Reading the interface of a minibinder for a hydrogenase maturation protease

The starting design is a 72-residue minibinder that lays two helices against a hydrogenase maturation protease from Gammaproteobacteria.

Target sequence: MSADNDATKNANKPLRRILIIAYGADSEADARVASKLLEELRERSIADSWWLTLIEDDALRLEHALDLRPNDLAIFIDTSMHGKAPFEFNEILTGGSAPILPVADAVLPSDLLHALATIGRQGTLPPSFRLTMPLSTEQSGKDIAPTSDASITAAVDFLENLLGDTSNAHWRSEINS

Starting design: SSLPIRIPFNGGIIDLTLTDEGVIVEPEDPELLTPDVLILISLIYVVYKETGDPEITRETAKRLFKRLRELQ

Here is the predicted structure of the unmutated complex.
């Protein structure tokens, strides 16, 4: 009888390494959303996990490929003036003809994934997802949208749910746009 | 039809020669070629092949190795 029999019952799914990058590329409002979202996420106990890497930056750049490479799943968090409340969650697909890598300082998540795929050695790129936060539309008289604070809290609760089950199937079942 | 790039790294030099057929890598010390360095060399080559622009390629190489130094 194995002395670790009870411990092995609880370890039948290996832990996966997760990267979450929040970035603000276009305005101080974008940067404030990224900062506030990660601040709230870090207050949750699951955010202290050794398998989770949280990065905040003012823009996504090609060098973030170094951060992406060691992970099993990735979430890129950005903003949109046209996003739906409370947020949109989608998988980033890297198919078809590869776009030309950008010459500018800032890149898109698909550019990072394309670059890693092109070098061939990364045959198992991490499934990557985009969480898009709506910028506030509270001044609009036609649309009732949650405030950026309410959307941030909803997104953090959603991220906790994702981090609670890091299977590809679970994350793909949560796509909402 | 080639692009030489000299990269100072970890107290040594890595010389790259980027060609249409591949990249020639000549480190002063083989220990300079860590897995992360090899990833960056591959990314530099992708930029070379996609843009065909020597100045963009050199600037990209600078940014990538600057980031790697910061992470160490």
């Amino acid at each position: 009888m194995s002395a670790d029999n009870d411990a092995t019952k609880n370890a039948n799914k290996p832990l996966r390494r997760i990267l979450i990058i929040a970035y603000g590329a276009d305005s101080e409002a974008d940067a404030r959303v990224a900062s506030k979202l990660l601040e709230e996420l870090r207050e949750r106990s699951i955010a202290d996990s050794w398998w989770l890497t949280l990065i905040e930056d003012d823009a996504l750049r090609l060098e973030h490929a170094l951060d992406l490479r060691p992970n099993d799943l990735a979430i890129f968090i950005d903003t949109s003036m046209h996003g739906k409340a409370p947020f949109e969650f989608n998988e980033i697909l890297t198919g078809g003809s590869a776009p030309i890598l950008p010459v500018a300082d800032a890149v898109l998540p698909s550019d990072l994934l394309h670059a890693l795929a092109t070098i061939g050695r990364q045959g198992t790129l991490p499934p990557s997802f985009r969480l898009t936060m709506p910028l506030s539309t509270e001044q609009s008289g036609k649309d009732i949208a949650p405030t950026s604070d309410a959307s941030i809290t909803a997104a953090v609760d959603f991220l906790e749910n994702l981090l609670g089950d890091t299977s590809n199937a679970h994350w793909r079942s949560e796509i909402n746009s | 039809s080639s692009l030489p790039i000299r990269i100072p790294f970890n107290g040594g030099i890595i010389d790259l020669t980027l060609t249409d057929e591949g990249v020639i890598v000549e480190p002063e010390d083989p220990e300079l070629l860590t897995p992360d360095v090899l990833i960056l060399i591959s990314l530099i080559y992708v930029v070379y092949k996609e843009t065909g622009d020597p100045e963009i390629t050199r600037e990209t190489a600078k940014r990538l190795f600057k980031r790697l130094r910061e992470l160490q």

On the binder's first helix, D36 and L40 rest against target L66, while D36 forms a salt bridge with target R69 and I39 leans on the same arginine. Further along, binder S42, L43 and V46 meet the target helix carrying A115, T118 and I119. On the second helix, binder L64 sits against target L62 and E63, and binder R67, L68 and L71 gather around target L66. Binder R63 and R67 pair with target E63 and D67, respectively.

All structures and effects described here come from computation, with nothing measured in an experiment. Each mutant is built on, and compared with, the best design so far, called the baseline. Mutations always refer to the binder.

1. L43->H and V47->L change the first helix, where L43 rests on target A115 and I119 and V47 grazes target L62. Predicted binding is much weaker. The mutant cannot be placed reliably on the target, so there are no new contacts to inspect. A polar histidine may suit that nonpolar patch poorly, though the larger side chain at position 47 could also be responsible.

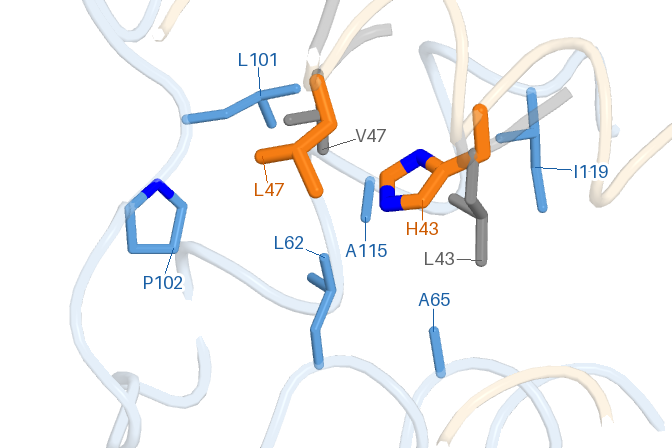
L43->H and V47->L near target L62, A115 and I119, with old side chains in gray, new ones in orange and target residues in blue. Each close-up shows one of several predicted models, with close polar atoms joined by dashes; the text counts only contacts that most of the models share.

2. E50->R reverses the charge of a first-helix residue that only brushes target P99 and I100. Predicted affinity hardly moves, and the baseline stays. The arginine reaches L101 in a target loop, while binder L43 loses touch with target A115, so the gain and loss may cancel.

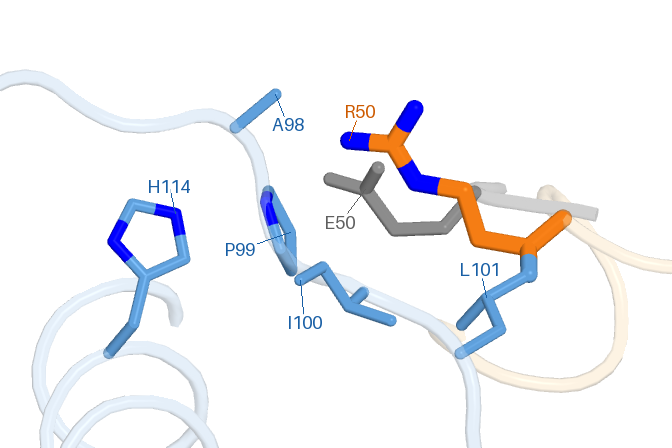
E50->R beside target P99, I100 and L101.

3. T60->V and L64->R alter the second helix. T60 lies just within reach of target L62, and L64 presses against target L62 and E63. The predicted effect is negative, and no dependable bound arrangement emerges. Putting a charge against the target's leucine is a plausible cost, but the two mutations cannot be separated here.

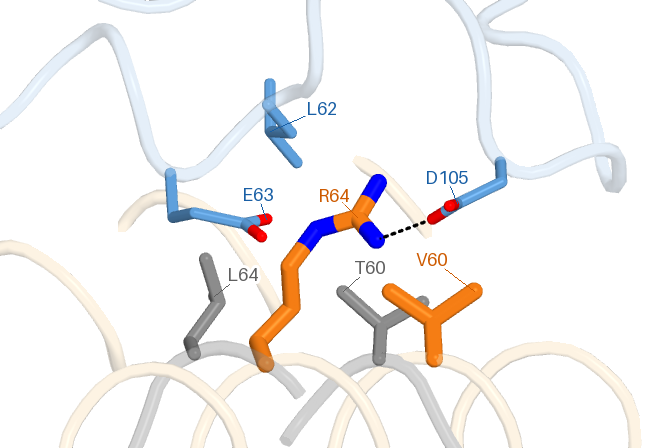
L64->R and T60->V with target L62, E63 and D105.

4. V46->L enlarges a first-helix residue touching target T118, and R63->H replaces the second-helix arginine paired with target E63. Predicted binding is about the same, so neither is kept. L46 extends to target I100 and A115 as well as T118, while H63 hydrogen-bonds to target E63 and touches target V103. Binder R67 switches its salt bridge from target D67 to E63, and binder L43 leaves target A115. The contacts seem to be redistributed with little net benefit.

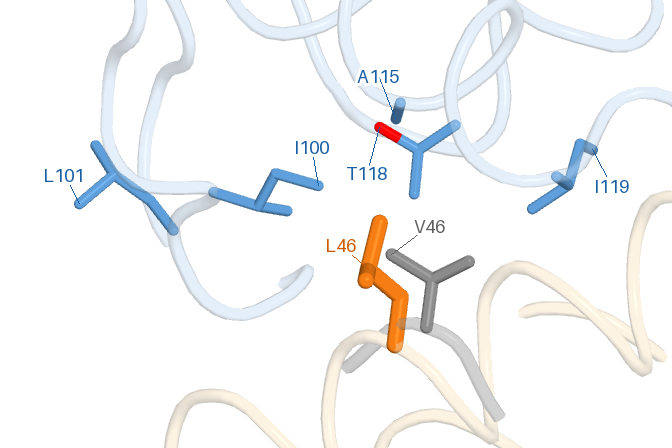
V46->L among target I100, A115 and T118.

5. L71->K puts a charge near the binder's C-terminus, where the leucine lies against target L66. The predicted effect is neutral, and L71 stays. Lysine still touches L66, hydrogen-bonds to its backbone and forms a salt bridge with target D67. These polar contacts may only repay the cost of drawing a charged group partly out of water.

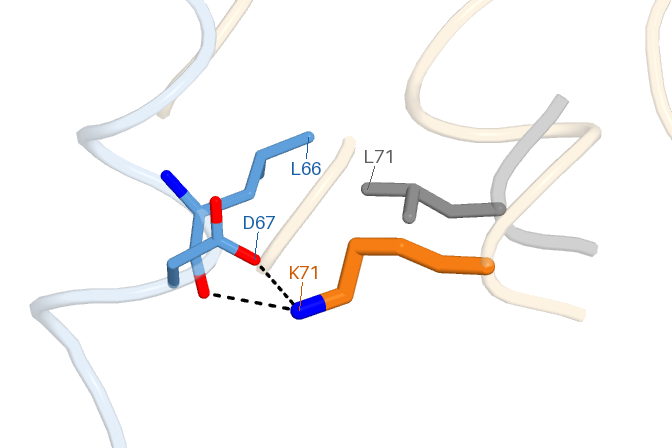
L71->K next to target L66 and D67.

6. R67->E reverses the charge of a second-helix residue that lies across target E63 and L66 and pairs with target D67. Predicted affinity falls sharply. No trustworthy placement is found, but repulsion is the likely reason, since the mutation removes a salt bridge and would set one acid beside two others.

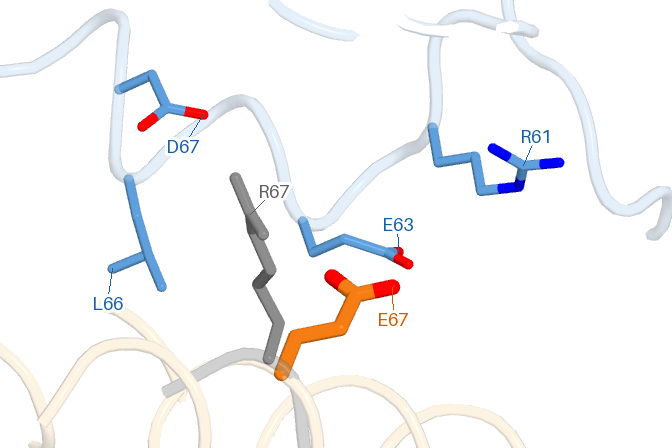
R67->E laid onto the earlier design's pose, near target E63, L66 and D67.

7. R67->Y exchanges that same arginine, with its salt bridge to target D67, for an aromatic residue. Predicted binding is stronger, and this mutant becomes the baseline. The tyrosine lies against target E63, L66 and D67 and hydrogen-bonds to D67. Its ring probably offers a broad, rigid packing surface while its hydroxyl preserves a polar link to the acid.

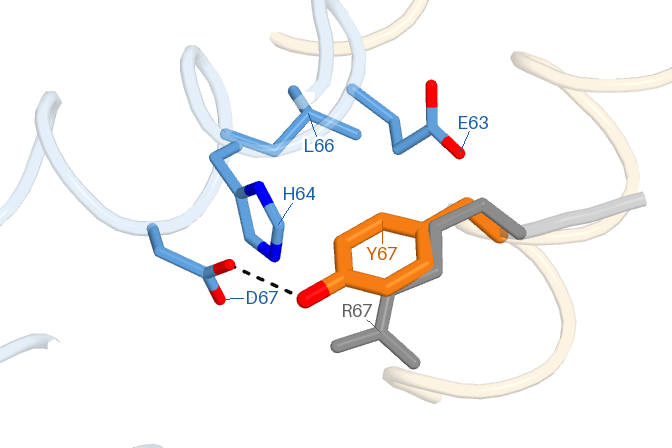
R67->Y against target E63, L66 and D67.

8. S42->M lengthens a first-helix residue touching target I119, and Y67->V shortens the one spanning target E63, L66 and D67. The pair is computed to be strongly unfavorable. M42 still meets I119, but V67 retains only E63 and has no hydrogen bond. Elsewhere, binder P35 and D36 gain contact with target R69, and binder L43 loses target A115. The loss of tyrosine's reach looks the likelier cause, although methionine may contribute.

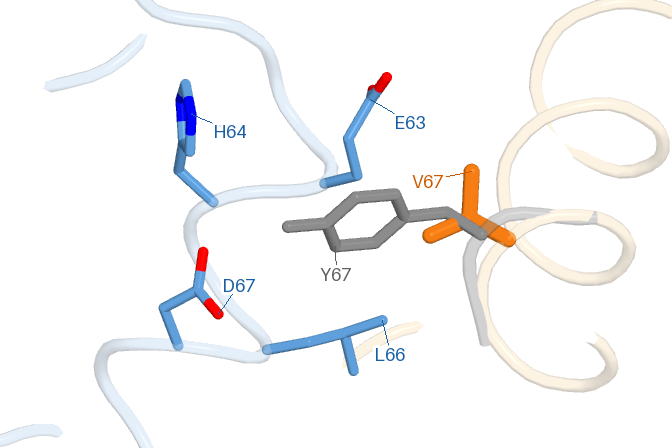
Y67->V with target E63, L66 and D67.

9. P35->E places an acid at the start of the first helix, where proline makes no lasting contact with the target. Predicted affinity rises, and E35 joins Y67 in the baseline. The glutamate lies against target R69 and R121 and forms salt bridges with both, while binder E50 picks up target P99. A flexible, negatively charged side chain appears well matched to this pair of arginines.

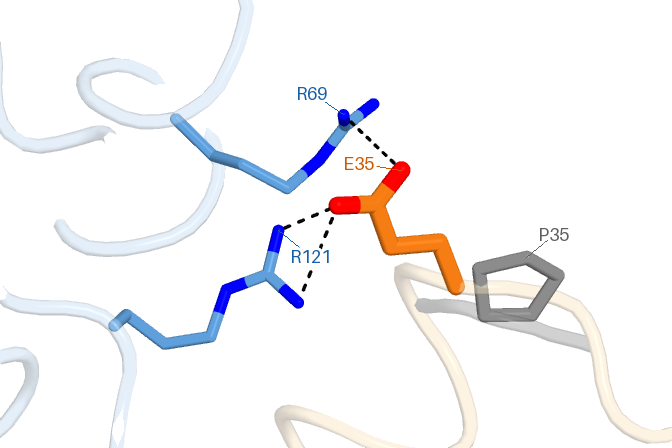
P35->E beside target R69 and R121.

10. S42->D adds another acid to the first helix, replacing the serine against target I119. Predicted binding is essentially unchanged, and the baseline keeps serine. D42 holds on to I119 and forms a salt bridge with target R121. Binder L38 also meets R121, and binder T51 meets target V103. However, binder E35 loses both its salt bridges and E50 leaves target P99, which suggests that one set of interactions has been traded for another.

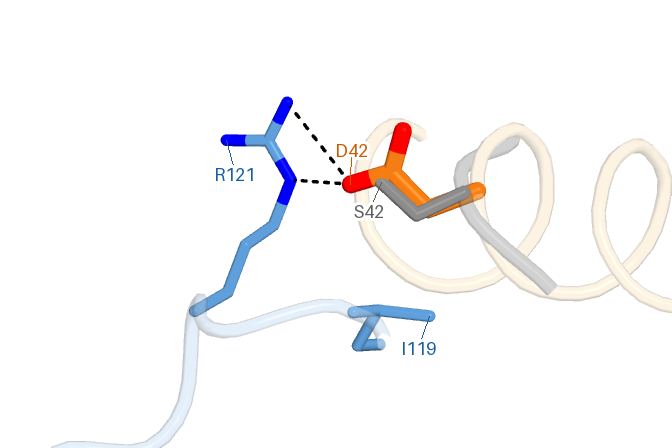
S42->D near target I119 and R121.

11. Y67->H puts a smaller ring in place of the tyrosine, which in this baseline touches target E63 and D67 and hydrogen-bonds to the latter. Predicted affinity falls. Histidine also hydrogen-bonds to target D67, and it contacts target E63 and L66. The hydrogen bond alone therefore seems insufficient. Tyrosine's larger surface may matter, though such similar contacts do not settle the question.

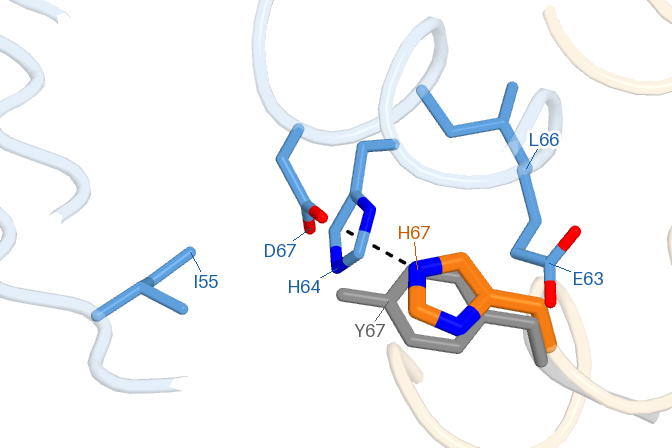
Y67->H among target E63, L66 and D67.

12. E35->D shortens the acid bridging target R69 and R121, and L64->K puts a charge where leucine meets target L62 and E63. The predicted effect is strongly negative. D35 scarcely reaches either arginine, and K64 forms a salt bridge with target E63 but abandons L62. Binder L43, E50 and R63 also lose packing against target A115, P99 and E63, respectively. Shorter reach at one site and lost nonpolar contact at the other could each play a part.

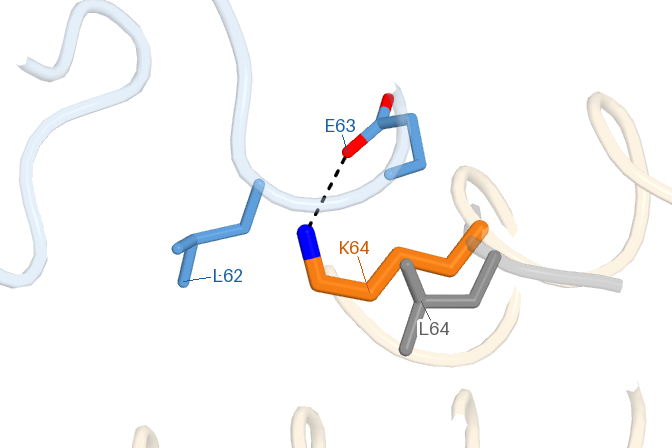
L64->K next to target L62 and E63.

13. S42->D and V46->L come together on the first helix, where S42 touches target I119 and V46 now only skims target T118 and I119. The combination is computed to be favorable, and both enter the baseline. D42 keeps I119 and pairs with target R121, while L46 settles against target L101 and A115. Binder L38 gains contact with R121, binder E35 gives up its bridge to it, and binder E50 leaves target P99. Since S42->D alone is neutral in mutant 10, leucine's added packing seems to make the difference. It may need this setting, because it brings no gain alongside R63->H in mutant 4.

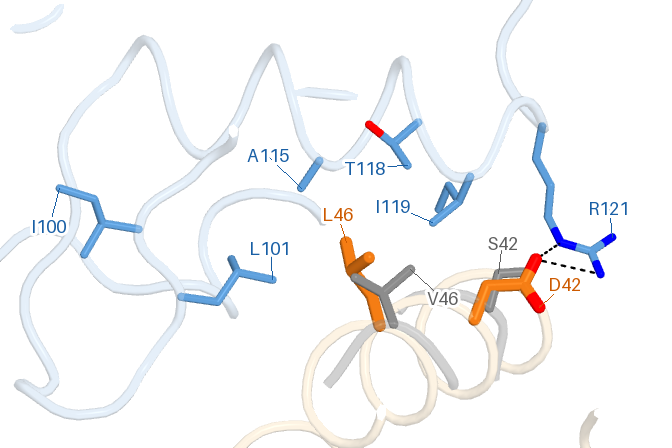
V46->L and S42->D with target L101, A115, I119 and R121.

14. L38->G removes a first-helix side chain resting on target R121, and E59->Y changes a second-helix residue with no persistent target contact. Predicted affinity holds level, and neither is carried forward. G38 hydrogen-bonds to R121 through its backbone, perhaps offsetting the lost packing, while Y59 merely brushes target D105.

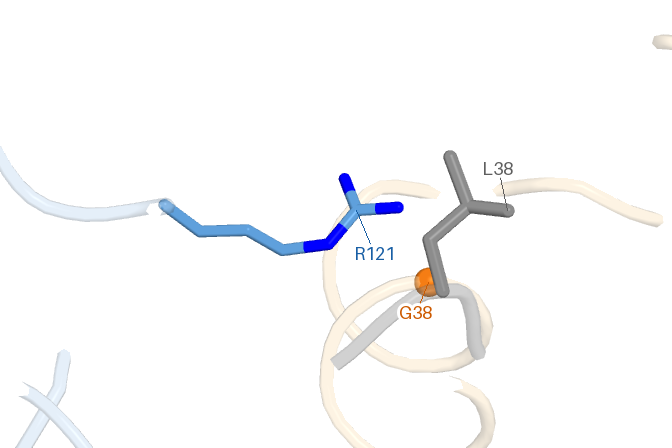
L38->G beside target R121.

15. I39->K introduces a positive charge on the first helix, where isoleucine nestles among target R69, I119 and R121. Predicted binding is weaker. The lysine hydrogen-bonds to target Q122, but loses I119 and R121 and brings its charge close to R69, whose salt bridge with binder D36 disappears. Repulsion and lost packing probably outweigh the gains, which include binder L46 touching target I119 and binder Y67 touching target L66.

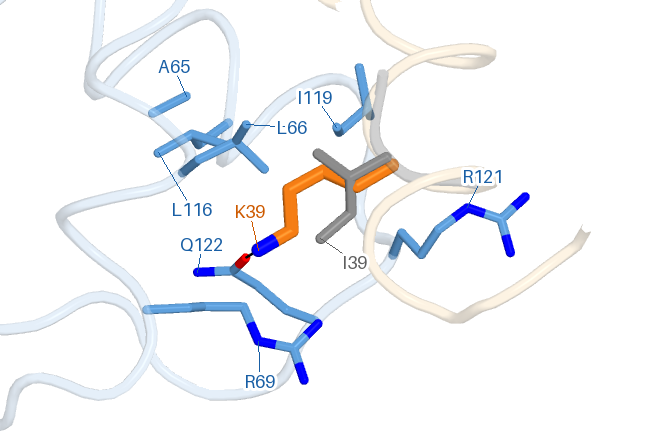
I39->K among target R69, I119, R121 and Q122.

16. L38->E swaps the leucine lying on target R121 for an acid. The mutation is computed to be roughly neutral, leaving the baseline as it is. Glutamate replaces the packing with a salt bridge to R121, which may add little because that arginine already pairs with binder D42.

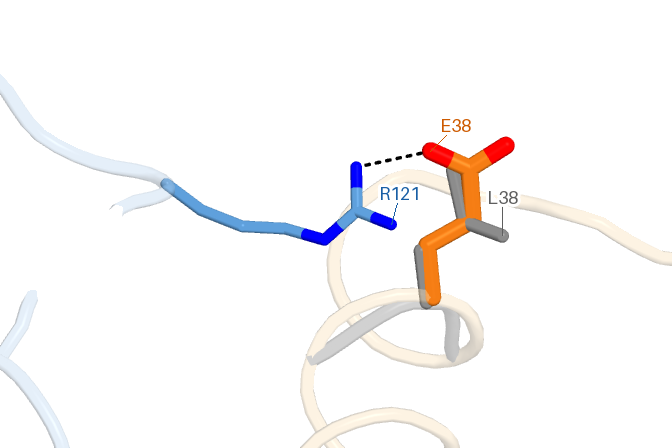
L38->E next to target R121.

17. L38->D puts a shorter acid in place of the same leucine against target R121. Predicted binding shows no real change, and L38 remains. Aspartate makes only glancing contact with R121, binder I39 loses that arginine, and binder L46 gains target I119. With glycine and both acids tolerated, position 38 appears to be peripheral to the interface.

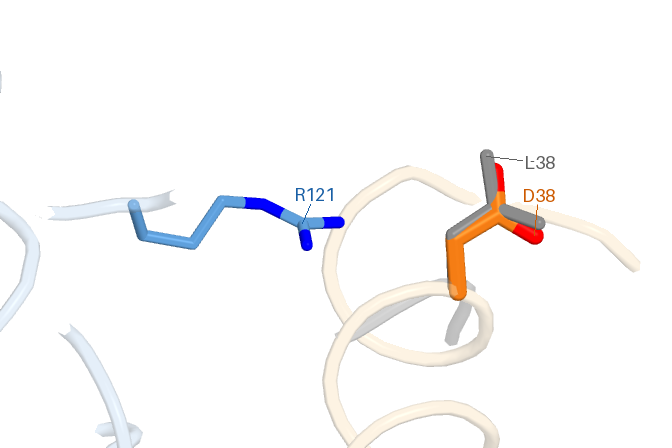
L38->D near target R121.

The best design overall is mutant 13, which carries P35->E, S42->D, V46->L and R67->Y. Its predicted binding is much stronger than that of the starting design, and its interface is modelled with confidence.

Final design: SSLPIRIPFNGGIIDLTLTDEGVIVEPEDPELLTEDVLILIDLIYLVYKETGDPEITRETAKRLFKYLRELQ

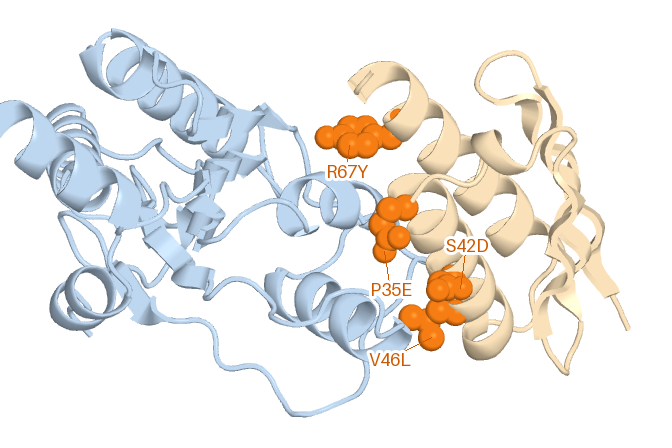
The whole final complex, with the target in pale blue, the binder in pale orange and the side chains that differ from the start as orange spheres.

The predictions favor a binder with a nonpolar center spread across both helices. Binder L40, L68 and L71 surround target L66, binder L64 covers target L62, and binder I39 and L43 meet target I119. Leucine at binder position 46, in the company of D42, extends this surface to target L101 and A115. At binder position 67, tyrosine is the best of the residues tried, combining broad packing with a hydrogen bond to target D67.

Around that center, the predictions favor complementary charges. Acids belong near target R69 and R121, which pair with binder D36 and D42 in the final design. Glutamate at binder position 35 improves predicted binding when introduced, although it is not among the final design's main contacts. On the acidic side of the site, binder R63 pairs with target E63 and D105. An extra salt bridge is no guarantee of a gain, as the neutral results at binder positions 38 and 71 show.

The clearest things to avoid are like charges, such as an acid at binder position 67 or lysine at 39, and trading Y67 for a smaller residue. Histidine at 43 and positive charges at 64 also look risky, though they appear only in double mutants. Predicted binding is best when those central positions stay nonpolar and charged side chains meet opposite charges around them.